Side-chain swaps in a minibinder against an extensin family protein

The binder covered a largely helical surface on an extensin family protein from Sphingomonadales. One part of that surface was a hydrophobic stretch near the target's N-terminus, and the other was a valine and tryptophan patch ringed by charged side chains. All structures and binding effects described here came from computation, and none was measured.

Target sequence: MSYSRFILCFAFFILASCSGSSSDKRKTANHASKYVNTPVSSESFSQCLKTLNREGVHYQLAPERQFNNGCYIHQAVVISAAQIPITHLGPLQCHAAEALAFWVDDAVQKSAKVWLGSAVIKVETFGSYNCRTRNSQSGAKISEHAHANAVDIAAFDLANGRRITIKNDWHEGDHQTKDFLHAVFRAACRRFSGVISPDGDNYHQDHLHMDLGASHYCH

Starting binder, 89 residues: NRRRFERRFERKFERFLAFAQRLFGRALGAELLELTGGRLVRLAEEAIRAQDGGLFIRRTRRFLRDFFADQPQLAGIVRRLIRKLEEFR

Co-folded model of the target and the binder:
Amino acid sequence: MSYSRFILCFAFFILASCSGSSSDKRKTANHASKYVNTPVSSESFSQCLKTLNREGVHYQLAPERQFNNGCYIHQAVVISAAQIPITHLGPLQCHAAEALAFWVDDAVQKSAKVWLGSAVIKVETFGSYNCRTRNSQSGAKISEHAHANAVDIAAFDLANGRRITIKNDWHEGDHQTKDFLHAVFRAACRRFSGVISPDGDNYHQDHLHMDLGASHYCH
Amino acid sequence: NRRRFERRFERKFERFLAFAQRLFGRALGAELLELTGGRLVRLAEEAIRAQDGGLFIRRTRRFLRDFFADQPQLAGIVRRLIRKLEEFR
Repeated sequence: MSYSRFILCFAFFILASCSGSSSDKRKTANHASKYVNTPVSSESFSQCLKTLNREGVHYQLAPERQFNNGCYIHQAVVISAAQIPITHLGPLQCHAAEALAFWVDDAVQKSAKVWLGSAVIKVETFGSYNCRTRNSQSGAKISEHAHANAVDIAAFDLANGRRITIKNDWHEGDHQTKDFLHAVFRAACRRFSGVISPDGDNYHQDHLHMDLGASHYCH
Repeated sequence: NRRRFERRFERKFERFLAFAQRLFGRALGAELLELTGGRLVRLAEEAIRAQDGGLFIRRTRRFLRDFFADQPQLAGIVRRLIRKLEEFR
């Protein structure tokens, strides 16, 4: 979003509504949970699946997997659609899948309506589970993708026939398209722990990375 | 001239935005308020570049009607905001 002559008026507009003291009220629903030593219980997983079912998310259970190298798939699903298709997903921990579905069905749709005047009919990803280190760099921390706890968003297909991609439009899109992309990015930062855009580093030029890891970042 | 239009428009827009905040501030959650306010600022910028208060009226009316069309609990607020837009003539 480009900054404007009205930025002070805009700041007063939103700050006056958000003057409550609780930082917990900035979290959208209960999806931005921290990754801590608190166990993810069988009850928590069962409740997450009930939420997916209630919201009409199309998914299959992913098989439980544990590997010697620190990669694992636990309490995960493979989503094919929220209210709209979300393509190329592999296994994704249920809470991350829940956050993703809500981001698509609420934030993405509202942002597309505001900025583009059209609904989104498909979200394309570059996947979720991948057993690798961060940025595939030797010695780096293991990626949240290696725990099925991250997703890479690549593109949005609109009902009006347009296709918007992170690769082509984050930097070179028209003004309204960039406003849309920045809006969905900010909304992801409210729902996920870690979000990396093309502005964040050289490894994320063609997707938005979103994870529910223990570290918090919005780049 | 351009500077006179800008000063007049900015004063009107500041009043309009304050009015919208009073109506929406408790009715919308923080994320929806941010999205709405962001769009209103962009619409104001477009109108200033065009030197055209009528453009602001037309585009803002369309935005408010389309974006809130499926939220009938907000229809009263939307109607009041649309009525307030006439100050930009």

In the starting model, binder helix 1 lay along the N-terminal stretch, helix 3 reached the patch at target V114, and helix 2 spanned both regions. Each mutant was built on the reference, meaning the best design up to that point, and compared with it.

Mutant 1. L33V with R39I rendered the binder far less sticky toward the target in the prediction. In the reference, these helix 2 residues served different regions, with L33 against target F13 and R39 against target V114 and W115. The mutant could not be placed reliably, so there were no new contacts to inspect. Both swaps brought in shorter, β-branched side chains that may have reached less far or suited the helix less well, but their effects could not be separated. Neither was kept.

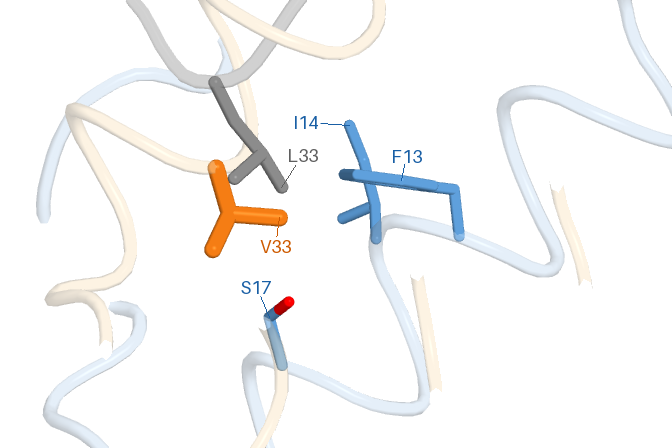
The L33V swap near target F13, I14 and S17, with the old side chain in gray, the new one in orange and target residues in blue. In every panel, a dashed line is a polar contact in that particular model; a bond that most other predictions lack is treated as absent in the text.

Mutant 2. G38E had no appreciable effect on predicted affinity. The glycine in helix 2 had only grazed target F10 and W115, whereas the glutamate lay against W115 and formed a salt bridge with target R186. The binder also shifted on the target. That movement, or the cost of desolvating the charges, may have offset the added contacts. The starting design remained the reference.

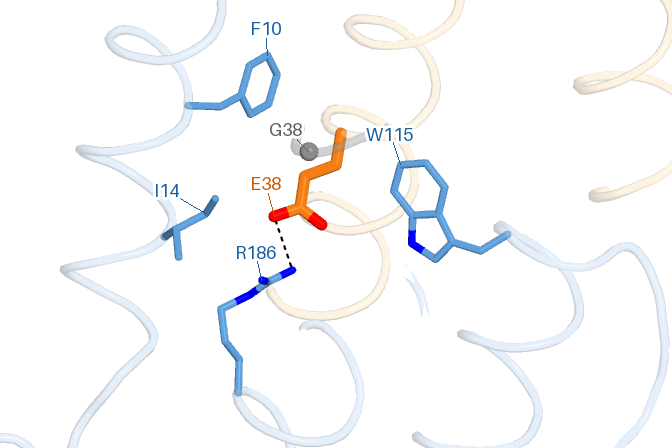
The G38E swap with target F10, I14, W115 and R186.

Mutant 3. Carrying R39S, the binder formed a modelled interaction far weaker than that of the reference. The arginine had rested on target V114 and W115, and with serine no dependable binding arrangement emerged. A likely explanation was that arginine's long hydrocarbon stem covered this hydrophobic patch, which a small polar side chain could not do. The swap was dropped.

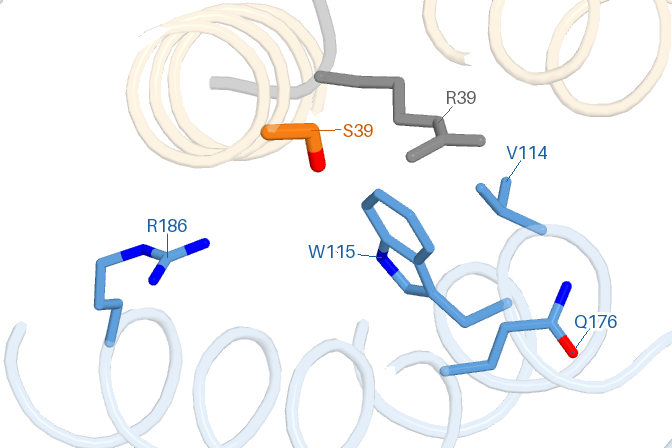
The R39S swap with target V114, W115, Q176 and R186.

Mutant 4. The computed change in binding for R42T was essentially nil. Threonine preserved this helix 2 position's contact with target W115 but lost the salt bridge to target D179. Elsewhere, binder E10 settled against target R5, and binder D66 gained a backbone hydrogen bond with target K113. Either the salt bridge was worth little or these gains made up for it. The reference stayed as it was.

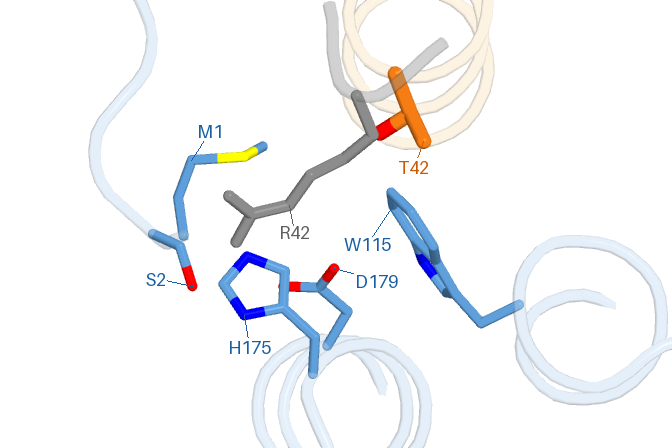
The R42T swap with target M1, S2, W115, H175 and D179.

Mutant 5. The takeaway for L17Y with E31A was that predicted binding deteriorated sharply. In the reference, L17 on helix 1 touched target C9 and F13, while E31 on helix 2 paired with target R190 and R191 despite lying near the like charge of target D106. The mutant gave no trustworthy complex. Alanine could not have kept those salt bridges, and tyrosine may have fitted poorly in leucine's place, so either swap could have been responsible. Both were discarded.

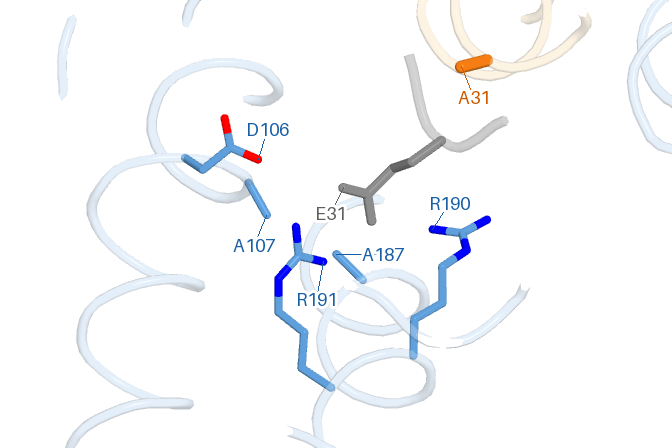
The E31A swap, laid onto the earlier design's pose, with target D106, A107, A187, R190 and R191.

Mutant 6. In the model, R39W made the binder much less sticky toward the target. Where arginine had lain across target V114 and W115, tryptophan left the binder's position unresolved. Since serine had fared similarly, neither a small side chain nor hydrophobic bulk appeared sufficient. The site seemed to call for length and flexibility, perhaps with a positive tip, and R39 stayed in the reference.

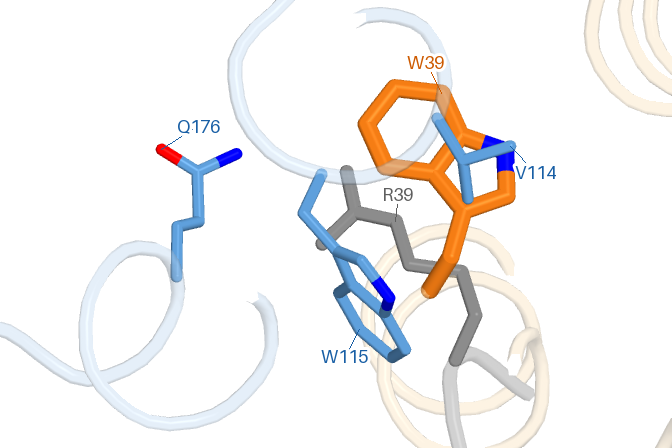
The R39W swap with target V114, W115 and Q176.

Mutant 7. The effect of A20F on predicted affinity was beneficial. The alanine in helix 1 had only brushed target F13, and the phenylalanine made no consistent contact with the target, so the contacts did not explain the gain. The larger ring may have improved packing among the binder's own helices. This mutant became the reference.

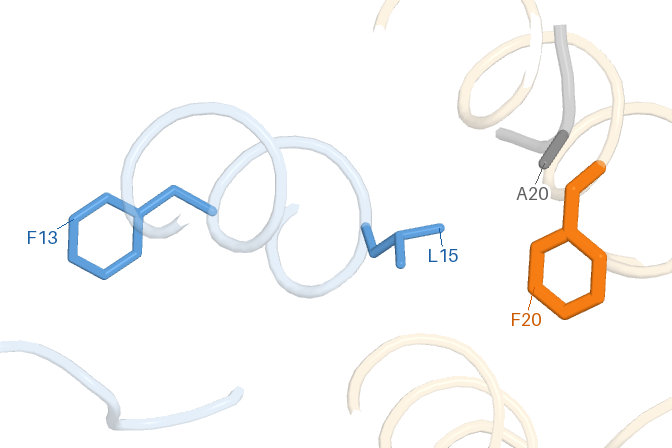
The A20F swap with target F13 and L15.

Mutant 8. With R42L and F67V, the binder's computed interaction with the target was weaker than the reference's. The binder shifted, and L42 stayed on target W115 and reached target H175 and Q176, but the salt bridge to target D179 was gone. On helix 3, V67 retained the backbone hydrogen bond to target K113 and the contact with target V114, but lost the packing against K113 that phenylalanine had supplied. Because R42T had given up the same salt bridge without penalty, F67V was a plausible cause, although leucine or the shift could also have mattered. Neither swap was carried forward.

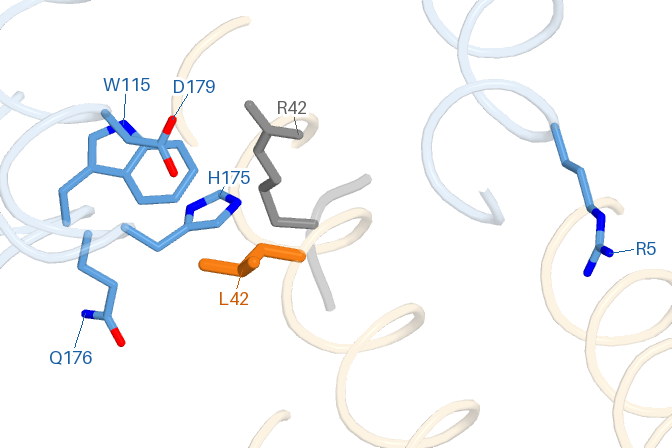
The R42L swap with target R5, W115, H175, Q176 and D179.

Mutant 9. For L35Y, the predicted change in binding was a large decrease. The leucine in helix 2 had nestled against target K110 and S111, and the tyrosine mutant had no reliable placement on the target. The longer, rigid ring and its hydroxyl probably did not fit a space that suited a compact aliphatic group. L35 was retained.

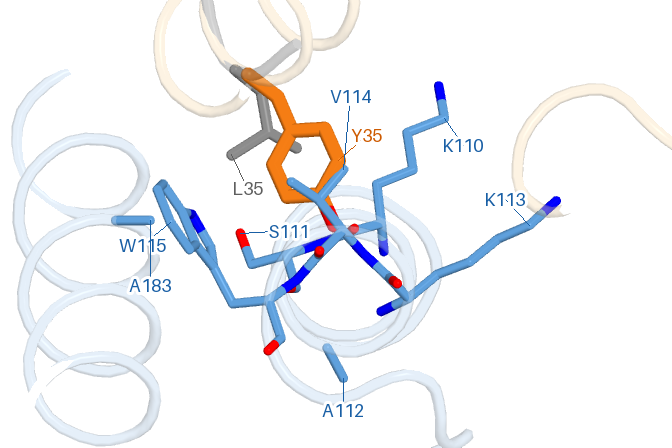
The L35Y swap, laid onto the earlier design's pose, with target K110 through W115 and A183.

Mutant 10. The upshot of T36I with G38E was that modelled binding improved greatly. As in mutant 2, E38 lay against target W115 and paired with target R186, while I36 only skimmed target V114, as threonine had. Binder E34 lost its salt bridge to target R190, and binder L35 lost contact with target S111. Isoleucine may have steadied helix 2 enough for the glutamate's contacts to pay off. However, T36I was never tested alone, and the neutral result for G38E predated A20F, so the credit could not be assigned to one swap. Both entered the reference.

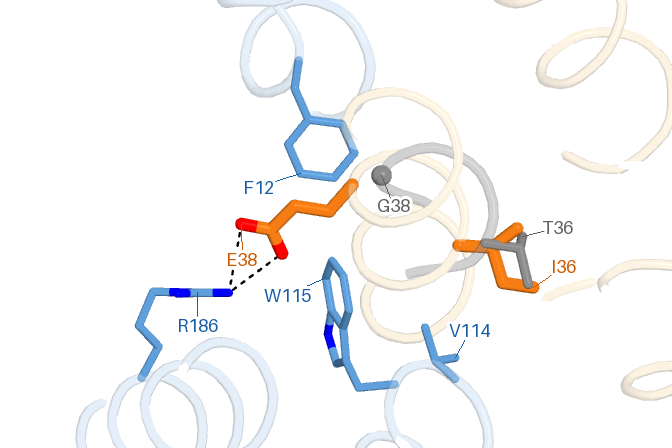
The G38E and T36I swaps with target F12, V114, W115 and R186.

Mutant 11. Q21I with E45S left the binder about as sticky as before in the prediction. Neither original residue had a persistent target contact in the reference. On helix 1, I21 met target F10 and F13, while S45 on helix 2 lightly touched target Y3 and F6. Binder E38 also gained contact with target I7, and binder V41 with target Y3. This extra coverage of the N-terminal stretch brought no net benefit, and the swaps were set aside.

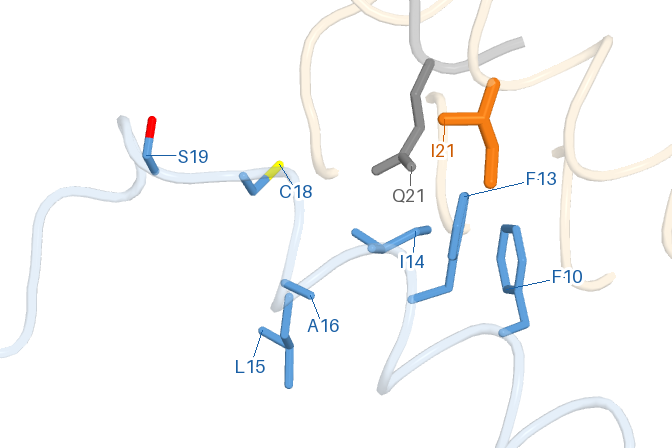
The Q21I swap with nearby target residues, including F10, F13 and I14.

Mutant 12. R39K had a favorable effect on computed affinity. Lysine rested on target V114 and W115 just as arginine had, but the binder shifted and its L35 regained contact with target S111. Unlike serine, tryptophan or isoleucine, lysine preserved both the long flexible stem and the positive charge. Its smaller head group may have let helix 2 seat more closely. The swap was adopted into the reference.

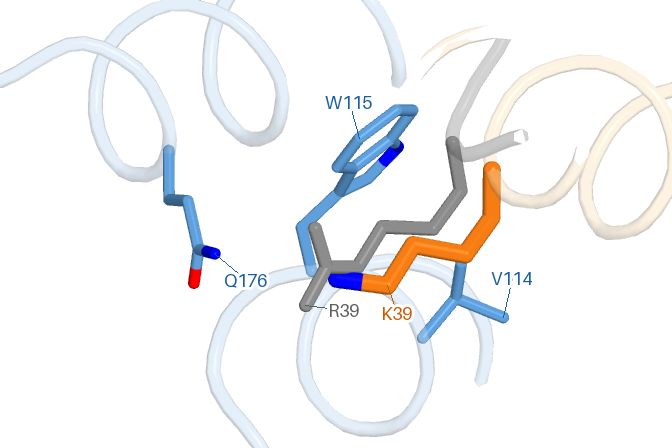
The R39K swap with target V114, W115 and Q176.

Mutant 13. Carrying Q21T, the binder formed a predicted interaction that roughly matched that of the reference. The glutamine had made glancing contact with target I14, and the threonine leaned on target F13 instead. As with isoleucine here, a closer approach to the N-terminal stretch seemed to count for little. Q21 was kept.

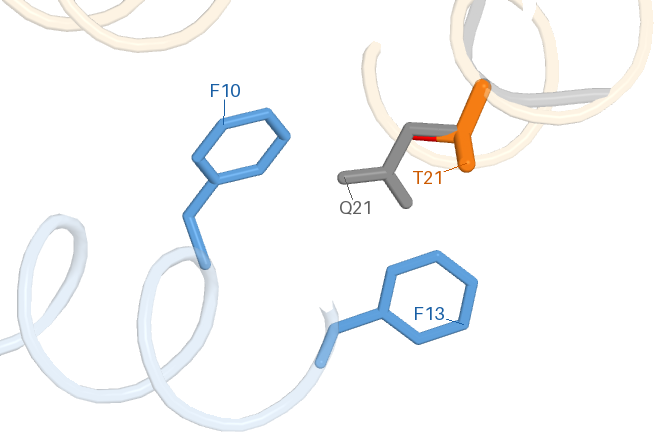
The Q21T swap, with the old binder laid onto the new pose, beside target F10 and F13.

Mutant 14. The computed change in binding for G29D was an increase. The glycine, in the loop before helix 2, had made no lasting contact with the target. Aspartate formed a salt bridge with target K110, and binder E31 gained one to the same lysine. The gain plausibly came from gathering negative charge beside this basic edge of the site. The mutant became the reference.

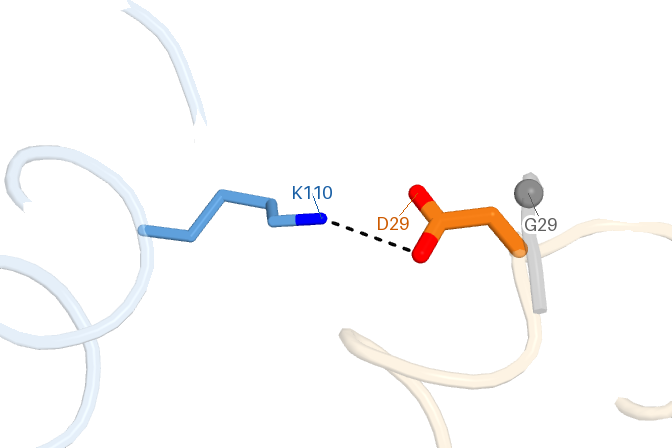
The G29D swap with target K110.

Mutant 15. The takeaway for Q21F with E34D was that predicted binding held steady. F21 lay against target F13 and I14, where glutamine had scarcely reached I14. On helix 2, the shorter D34 touched target I14 but lacked the salt bridge to target R190 that E34 made in this reference. The swaps may have cancelled, or each may have mattered little. Neither was kept.

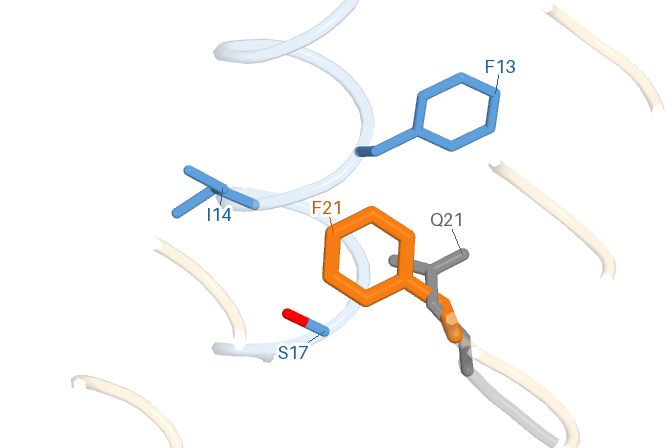
The Q21F swap with target F13, I14 and S17.

The best design overall was mutant 14, which carried A20F, G29D, T36I, G38E and R39K. It ranked far above the starting design in predicted binding, and its interface was modelled with confidence.

Final binder: NRRRFERRFERKFERFLAFFQRLFGRALDAELLELIGEKLVRLAEEAIRAQDGGLFIRRTRRFLRDFFADQPQLAGIVRRLIRKLEEFR

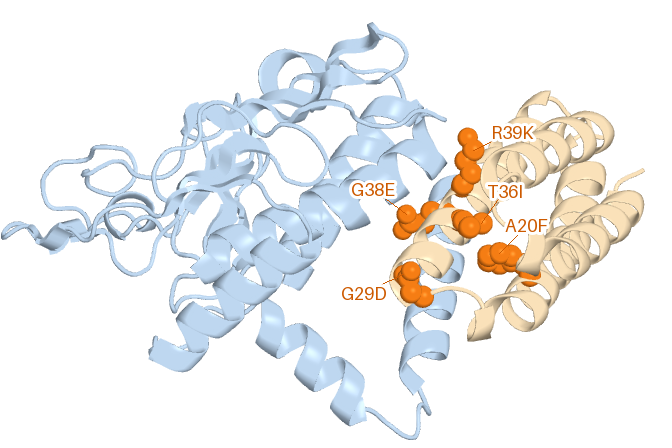
The whole final complex, with the target in pale blue, the binder in pale orange and the side chains that differ from the start as orange spheres.

Taken together, the predictions favored a binder that covered target V114 and W115 with helix 2. Binder position 39 did best with a long, flexible, positive side chain, lysine ahead of arginine, and position 35 with leucine against target K110 and V114. Binder F63 and F67 completed the cover from helix 3. Around this patch, the favored design set acidic residues against the target's basic ones: binder D29 and E31 at target K110, E31 also at target R190 and R191, E34 at target R190, E38 at target R186 and D70 at target K113. Of these, only D29 showed a benefit as a single swap. Hydrophobic residues with little target contact were also favored, namely binder F20 and, in company with E38, I36.

Binder F13 and L17 covered the target's N-terminal stretch, but adding contact there from position 21 brought no predicted gain, and the salt bridge from binder R42 appeared dispensable. The predictions argued against a small or bulky aromatic side chain at binder position 39 and against tyrosine at 35. They also disfavored the pairs L33V with R39I, L17Y with E31A, and R42L with F67V, without settling how much each member cost.